Antibody Fv mutants against a toluene-4-monooxygenase system B family protein

Target, a bacterial toluene-4-monooxygenase system B family protein: MPINALFIGDIVTQLVFVLDTDTIAEVAGKIAEHAVGIRVARRDAPMVVYFNGEPLPMSETVAGAGIQPLQCLTVRYAE

Starting Fv, numbered sequentially along each chain: VH: EVKLHQSGAELVNPGASVKISCKAPGYIPRGNKMEWVKQRPGHGLEWIGEINLVYGTTNYNEKFKDKATFTADTSSNTAYMQLSSLTSDDSAVYYCAKQWFKYWGQGTTVTVSS VL: DIELTQSPSSMYASLGERVTITCKASQDIGLDLNWFQQKPGKSPKTLIYHASFLVDGVPSRFSGSGSGQDYSLIISSLEFEDMGIYYCLQLSALPLTFGGGTKLELK

A model of the two together, with the target as the first chain:
């Protein structure tokens, strides 16, 4: 499914394709591929994924989280 | 306070089965999974497993895969847990939880007569 | 399975005291940790999710911190209603696992 994605520090949102079976950790990686090392500096820190203003468990799946096509996800490096 | 509504207490004979229901209010906007937890004095809390209320997919703790069976009625936002071949070890309080344990049910006490 | 070790297993504290309860994971679980309270005969009540996020309606004297393997639940000024058992829970990997609990009693 397509999702609207923003990596914090990027200047654009991206349309990223994910599978229902992807974990939130895998989704974070797919989103990072579109931003980190391109417009956002790479950091040695874990990532956090937000959906509707709340962080998601990294082990959860897209299907488990209830994410629907074209909904928005935001990713940042944890402080 | 948001709470999940569970079915009432059960007093049952050894070897029987029980089916516990857990209804989520329709206004919990996130997460498709219902979690199930067992609590006994002296044994703490144990995760039994989970069911996706939209897709019906399940994950069971290996300890409980031959004891518990999850089903769901997606139209009523209700999950069910059936416990089979009951023994005294199954006497416990059982909880459901949703939205990554942000919300819990009130608990269902199951007592297996000896 | 990820093991969660809570410390202390029980404690006494006075009203108004700052209380700190810890949870240590056997491996890195990131921020995928919840804290909940249970009073005798009552259902669990989640206080903190995702290591540090306060559930709406939970008093602001409760806070959570930590990441990786070491986490703390802090009560800034203990009140009488805070007596009970506190548990941590990890959501990083299946099977989901709970800490052994910390019983908090009034001194």
């Amino acid at each position: 499914m397509p999702i609207n994605a923003l990596f914090i520090g990027d200047i654009v949102t991206q349309l990223v394709f994910v599978l229902d079976t992807d974990t939130i950790a895998e989704v974070a990686g797919k989103i990072a591929e579109h931003a980190v090392g391109i417009r956002v500096a790479r950091r040695d820190a874990p990532m956090v994924v937000y959906f509707n203003g709340e962080p998601l468990p990294m082990s959860e799946t897209v299907a488990g989280a209830g994410i629907q096509p074209l909904q928005c996800l935001t990713v940042r490096y944890a402080e | 306070e948001v709470k999940l509504h569970q079915s009432g207490a059960e007093l049952v004979n050894p070897g029987a089965s029980v089916k516990i229901s857990c209804k989520a209010p329709g206004y919990i906007p996130r997460g498709n999974k219902m979690e199930w937890v067992k609590q006994r004095p002296g044994h703490g809390l144990e995760w039994i497993g989970e069911i996706n209320l939209v897709y019906g997919t399940t994950n069971y703790n290996e300890k409980f895969k031959d004891k518990a069976t999850f089903t769901a009625d997606t139209s009523s936002n209700t999950a069910y847990m059936q416990l089979s071949s009951l023994t005294s070890d199954d006497s416990a309080v059982y909880y459901c939880a949703k939205q990554w344990f942000k919300y819990w049910g009130q608990g269902t006490t199951v007592t297996v007569s000896s | 399975d990820i093991e969660l070790t809570q410390s202390p297993s029980s404690m006494y504290a006075s009203l108004g005291e700052r209380v700190t309860i810890t949870c240590k994971a056997s491996q890195d679980i990131g921020l995928d940790l919840n804290w909940f309270q249970q009073k005798p005969g009552k259902s669990p009540k989640t206080l903190i999710y995702h290591a540090s996020f306060l559930v709406d309606g939970v008093p602001s004297r409760f806070s959570g911190s930590g990441s990786g393997q070491d986490y703390s639940l802090i009560i800034s000024s203990l009140e009488f209603e805070d007596m009970g058992i506190y548990y941590c829970l990890q959501l990083s990997a299946l099977p989901l696992t709970f800490g052994g609990g910390t019983k908090l009693e009034l001194k």

All structures and binding effects described here were computed, and none was measured in a laboratory.

Once VL D32N/A93P was introduced, the Fv became a far weaker predicted binder. Asp32, in CDR-L1, had packed against target Pro57 and hydrogen-bonded to the backbone of target Met58, while Ala93, in CDR-L3, only grazed target Ser59. The mutant could not be placed reliably on the target. Either the lost charge or a loop stiffened by proline could have been responsible. The starting design remained the current lead.

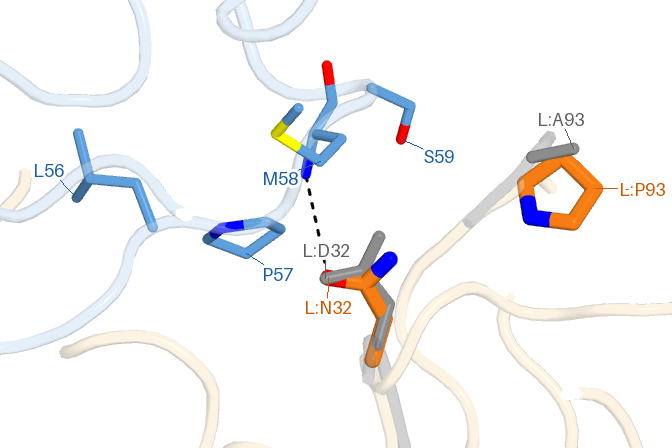
VL D32N/A93P beside target Pro57, Met58 and Ser59, with old side chains in gray, new ones in orange and target residues in blue. Only one of the repeated predictions is pictured each time, with dashes for its possible hydrogen bonds; the text goes by what most predictions agree on, which may be fewer bonds.

A quick pass on VH N32K with VL S92P predicted great harm to binding. Asn32, in CDR-H1, had hydrogen-bonded to the backbone of target Ala63 and Gly64 in a helix, and the backbone of Ser92, in CDR-L3, had bonded to target Ser59. No dependable bound structure emerged, and the pair was dropped. Lysine lacks asparagine's short amide and proline restricts the backbone, so both were plausible causes.

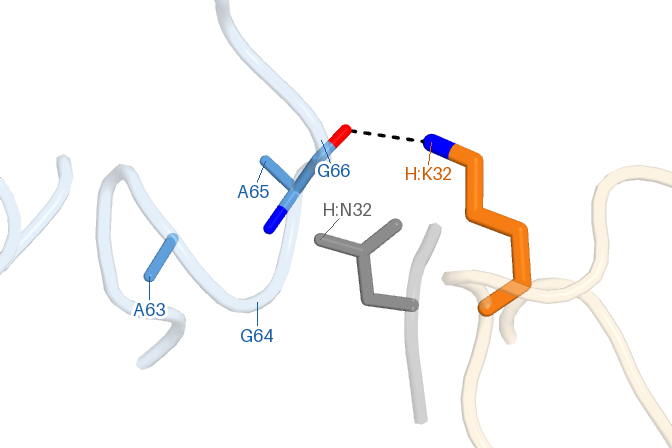
VH N32K beside target Ala63, Gly64, Ala65 and Gly66.

Predicted binding after VL D32G was reduced. Glycine kept neither the packing against target Pro57 nor the hydrogen bond to target Met58, and the mutant was set aside. This single mutation suggested that the aspartate mattered, probably because a carboxylate is a good partner for exposed backbone NH groups in a loop.

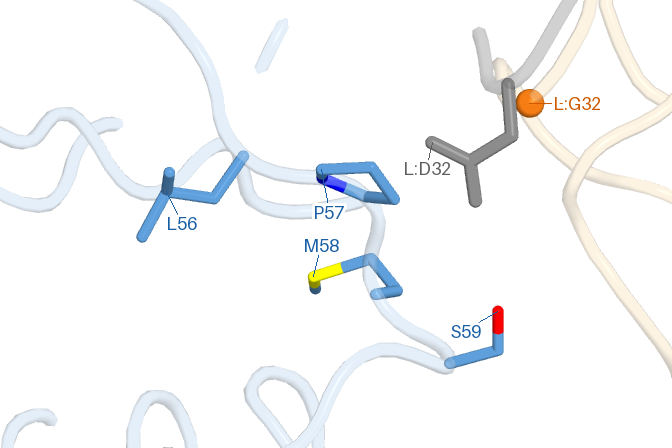
VL D32G beside target Leu56, Pro57, Met58 and Ser59.

With VH W100Y and VL D32V, affinity was expected to decrease sharply. Trp100, in CDR-H3, had lain against target Leu56, Pro57, Glu60 and Ala65 and hydrogen-bonded to Glu60. Tyrosine offers a smaller ring with a differently placed donor, and valine cannot form the side-chain hydrogen bond that VL Asp32 had made. The mutant's binding mode was too uncertain to show which mattered more, and the current lead stood.

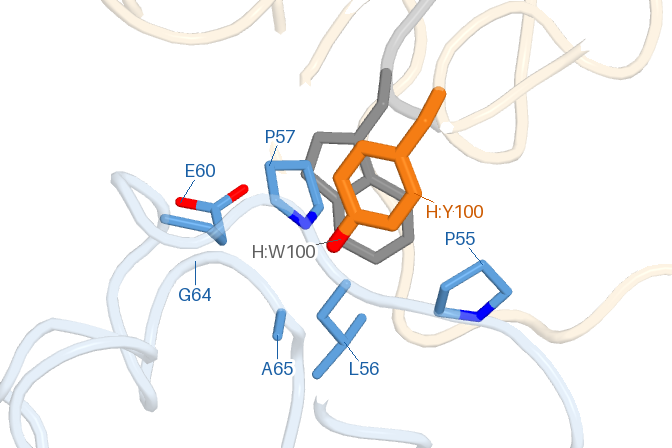
VH W100Y among target Leu56, Pro57, Glu60 and Ala65.

Once VL D32S/Y49F was introduced, the modelled binding became weaker. Ser32 preserved the hydrogen bond to target Met58 but lost the packing against target Pro57, which VL Leu91 now touched. At framework position 49, phenylalanine rested on target Pro55 as tyrosine had. The Met58 bond thus seemed insufficient by itself, although the missing tyrosine hydroxyl may also have counted. Neither mutation was kept.

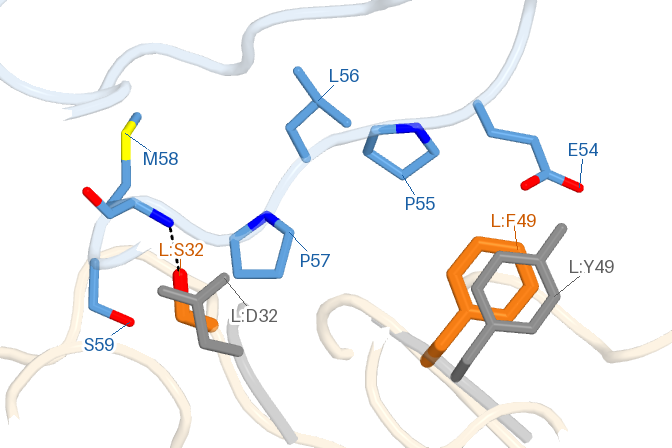
VL D32S/Y49F along the target stretch from Glu54 to Ser59.

A first look at VH Y55M with VL D32M pointed to a large loss of predicted binding. Tyr55, in CDR-H2, had packed against target Ala63. The mutant exchanged that flat ring and the VL Asp32 carboxylate for flexible, nonpolar chains. It gave no trustworthy complex from which to separate their effects and was discarded.

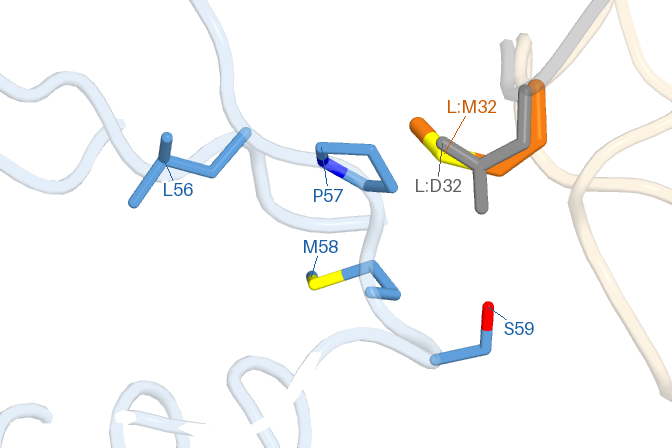
VL D32M beside target Leu56, Pro57, Met58 and Ser59.

Computed binding after VH Y55K with VL D32Y was greatly reduced. Lysine put a charge where the VH Tyr55 ring had covered target Ala63, and tyrosine put a bulky ring where VL Asp32 had fitted against target Pro57 and Met58. Either could have spoiled the fit, but the placement of the Fv was too doubtful to tell. The starting design was still the current lead.

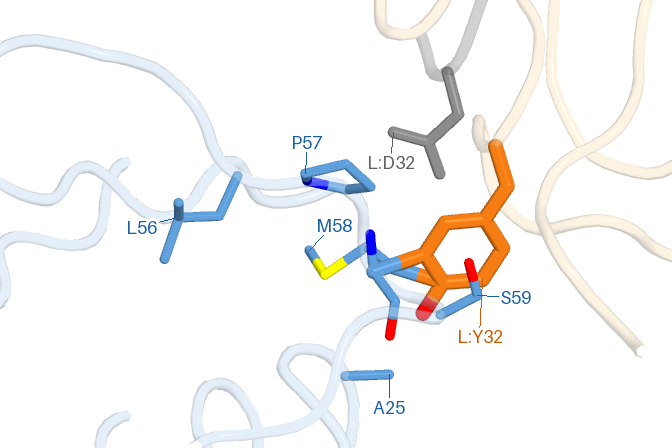
VL D32Y with target Ala25 and the stretch from Leu56 to Ser59.

With VH P29L, affinity was expected to increase. Neither proline nor leucine at this CDR-H1 position made lasting contact with the target, though VL Tyr49 gained a hydrogen bond to target Glu54 elsewhere. Removing proline may have let the loop relax and the Fv settle differently, but local contacts did not explain the gain. This mutant became the current lead.

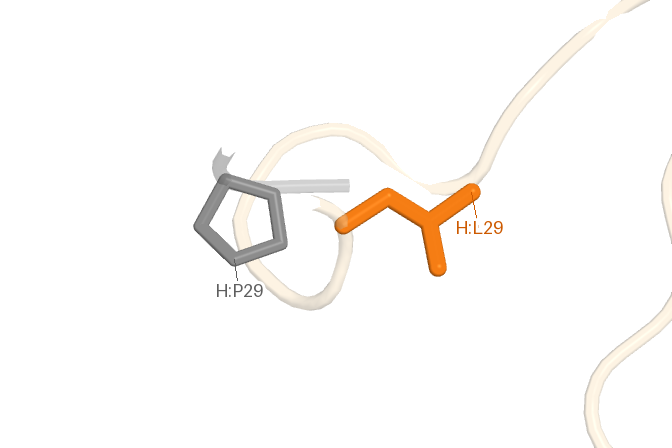
VH P29L, with no target residue close enough to be drawn.

Once VH R30I/N52D was introduced, the Fv became a tighter predicted binder. In the current lead, Arg30 of CDR-H1 had only packed against target Asn52, without the salt bridge to target Glu54 seen at the start. Ile30 packed more broadly, against target Phe51, Asn52 and Glu54. In CDR-H2, Asp52 gave up asparagine's hydrogen bond to target Ala63 and merely brushed Ala63 and Gly64. VH Gly31 regained a backbone bond to target Ala65, and packing against target Gly64 passed from VH Lys33 to VH Asn32. A branched hydrophobic side chain plausibly suited the patch by Phe51, but neither mutation was tested alone. Both were carried forward.

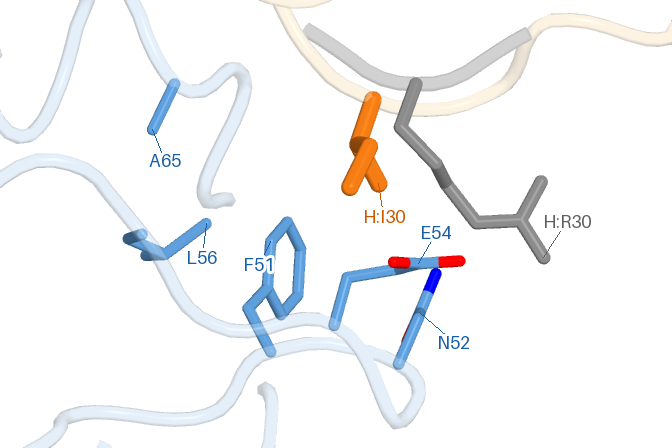
VH R30I among target Phe51, Asn52, Glu54, Leu56 and Ala65.

A quick pass on VH N32M predicted harm to binding. Methionine kept the backbone bond and packing with target Gly64 and reached target Gly66, but it lost asparagine's hydrogen bond to the backbone of target Ala63. This part of the helix seemed to favor a short polar amide over a longer chain, which also fitted the earlier lysine mutant. Asn32 was retained.

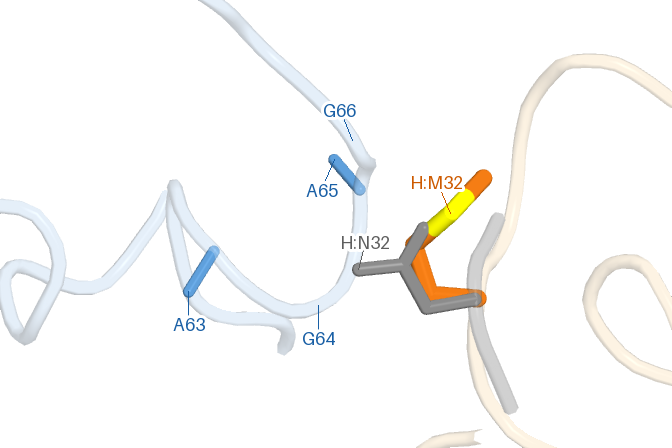
VH N32M beside target Ala63, Gly64, Ala65 and Gly66.

Modelled binding after VL D32V was reduced. Valine still packed against target Pro57 but could not hydrogen-bond to target Met58, so packing alone appeared insufficient, and the mutation was not kept. The drop was smaller than when it had been paired with VH W100Y. That hinted at a cost for replacing the tryptophan, although the two mutants had different parents.

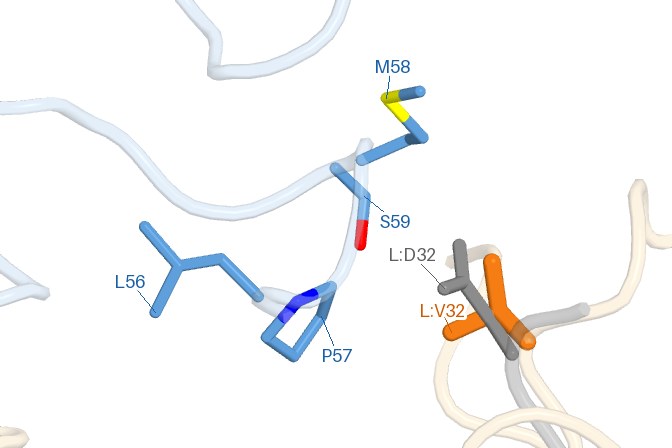
VL D32V beside target Leu56, Pro57, Met58 and Ser59.

With VL L33F/L96N, affinity was expected to increase. Neither position 33 in CDR-L1 nor position 96 in CDR-L3 held steady contact with the target, before or after. Nearby, VL Asp32 added a hydrogen bond to the backbone of target Ser59 and VL Leu91 came to pack against target Pro57, while VL Ser92 lost its bond to Ser59. The pair may have acted by repositioning these loops, though the share of each mutation was unknown. This mutant became the current lead.

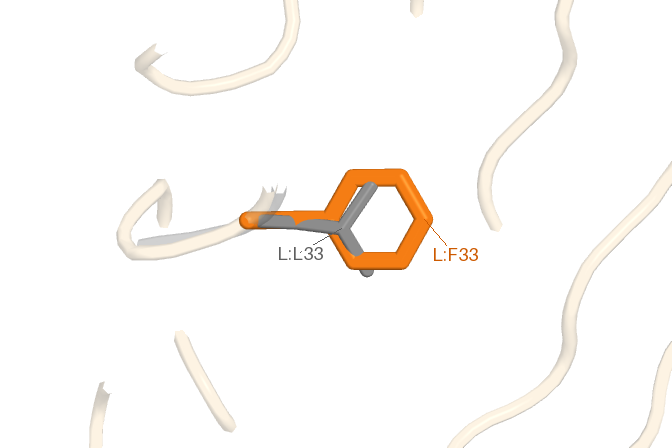
VL L33F, with no target residue close enough to be drawn.

Once VL D32L/Y49F was introduced, the computed binding became far weaker. Leu32 touched target Pro57 but lost the bonds to the backbone of target Met58 and Ser59. Phe49 packed against target Glu54 and Pro55 but lacked the hydroxyl that had bonded to Glu54. VL Leu91 also lost its hold on target Pro57 and Ser59, and VH Ile30 came away from target Asn52. Removing both polar groups seemed to loosen the wider interface, and the pair was rejected.

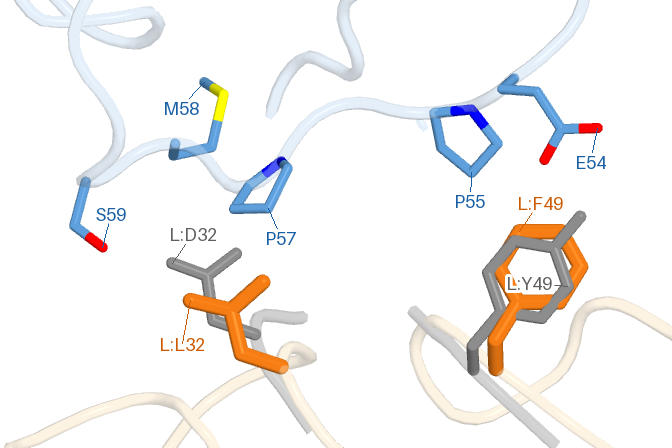
VL D32L/Y49F with target Glu54, Pro55, Pro57, Met58 and Ser59.

A first look at VH K102S with VL F53L indicated lower predicted affinity. In CDR-H3, serine lost the salt bridge from Lys102 to target Glu54 and made no stable contact in its place. In CDR-L2, leucine kept phenylalanine's contact with target Pro55 but no longer reached target Tyr50 on a strand. VL Ser92 recovered its bond to target Ser59, while VL Asp32 lost its own and VH Gly31 lost its bond to target Ala65. Either the missing charge or the missing ring could have explained the decline, and the current lead was unchanged.

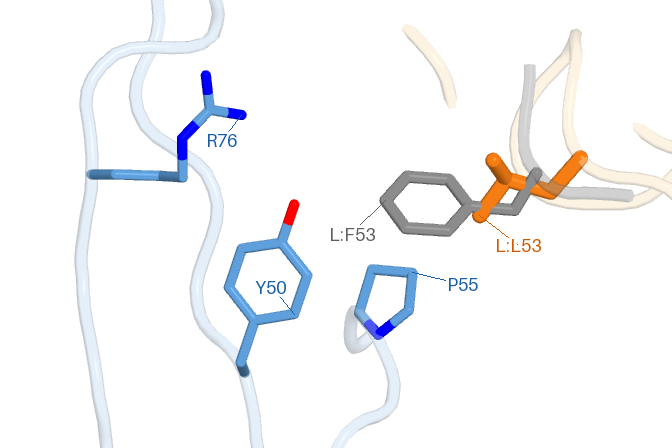
VL F53L beside target Tyr50, Pro55 and Arg76.

Predicted binding after VH G31A with VL F53W was reduced. Ala31, in CDR-H1, kept glycine's backbone bond to target Ala65, and Trp53 packed against target Tyr50 and Pro55 as phenylalanine had. The contacts therefore did not explain the loss. The added methyl may have strained the loop, or the larger ring may have fitted less well. Neither mutation was kept.

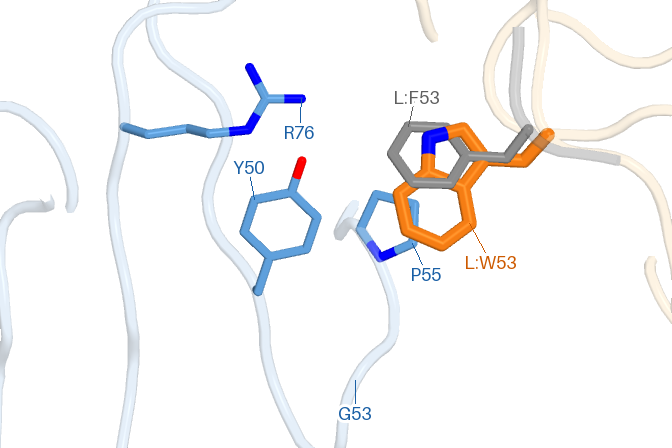
VL F53W beside target Tyr50, Gly53, Pro55 and Arg76.

The best design overall carried VH P29L/R30I/N52D and VL L33F/L96N. It was predicted to bind far better than the starting Fv, and its interface was modelled with confidence.

Final Fv: VH: EVKLHQSGAELVNPGASVKISCKAPGYILIGNKMEWVKQRPGHGLEWIGEIDLVYGTTNYNEKFKDKATFTADTSSNTAYMQLSSLTSDDSAVYYCAKQWFKYWGQGTTVTVSS VL: DIELTQSPSSMYASLGERVTITCKASQDIGLDFNWFQQKPGKSPKTLIYHASFLVDGVPSRFSGSGSGQDYSLIISSLEFEDMGIYYCLQLSALPNTFGGGTKLELK

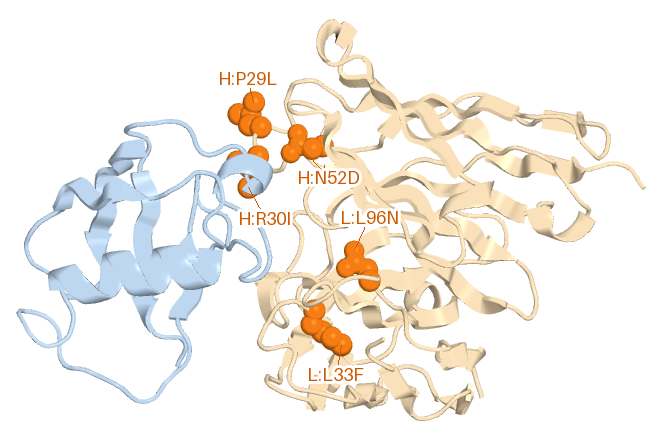
The whole final complex, with the target in pale blue, the Fv in pale orange and side chains that differ from the start as orange spheres.

Taken together, the predictions favored a binder that combined hydrogen bonds to the target's exposed backbone with packing along its loop and helix. At target Pro57, Met58 and Ser59, they favored aspartate at VL 32, which supplied both, supported by VL Leu91. Every mutant that replaced this aspartate fared worse, although only glycine and valine were tested alone. At target Ala63 to Ala65, they favored the short amide of VH Asn32 over methionine, alongside the backbone bond from VH Gly31.

The remaining preferences were less certain, resting on paired mutations or on modelled contacts alone. VH Trp100 covered target Leu56, Pro57, Glu60 and Ala65, and hydrophobic VH Ile30 met target Phe51. Rings suited target Pro55 (VL Tyr49, His50 and Phe53), Tyr50 (VL Phe53) and Ala63 (VH Tyr55). Target Glu54 took a positive charge from VH Lys102 and a hydroxyl from VL Tyr49, while target Glu60 paired with VH Lys33.

The predictions argued against trading these polar groups for nonpolar ones, and more tentatively against proline at VL 92 or 93 and extra bulk at VH 31 or VL 53. They favored keeping the main contacts intact while varying neighboring positions that did not touch the target, as with VH Leu29 and the pair VL Phe33 and Asn96.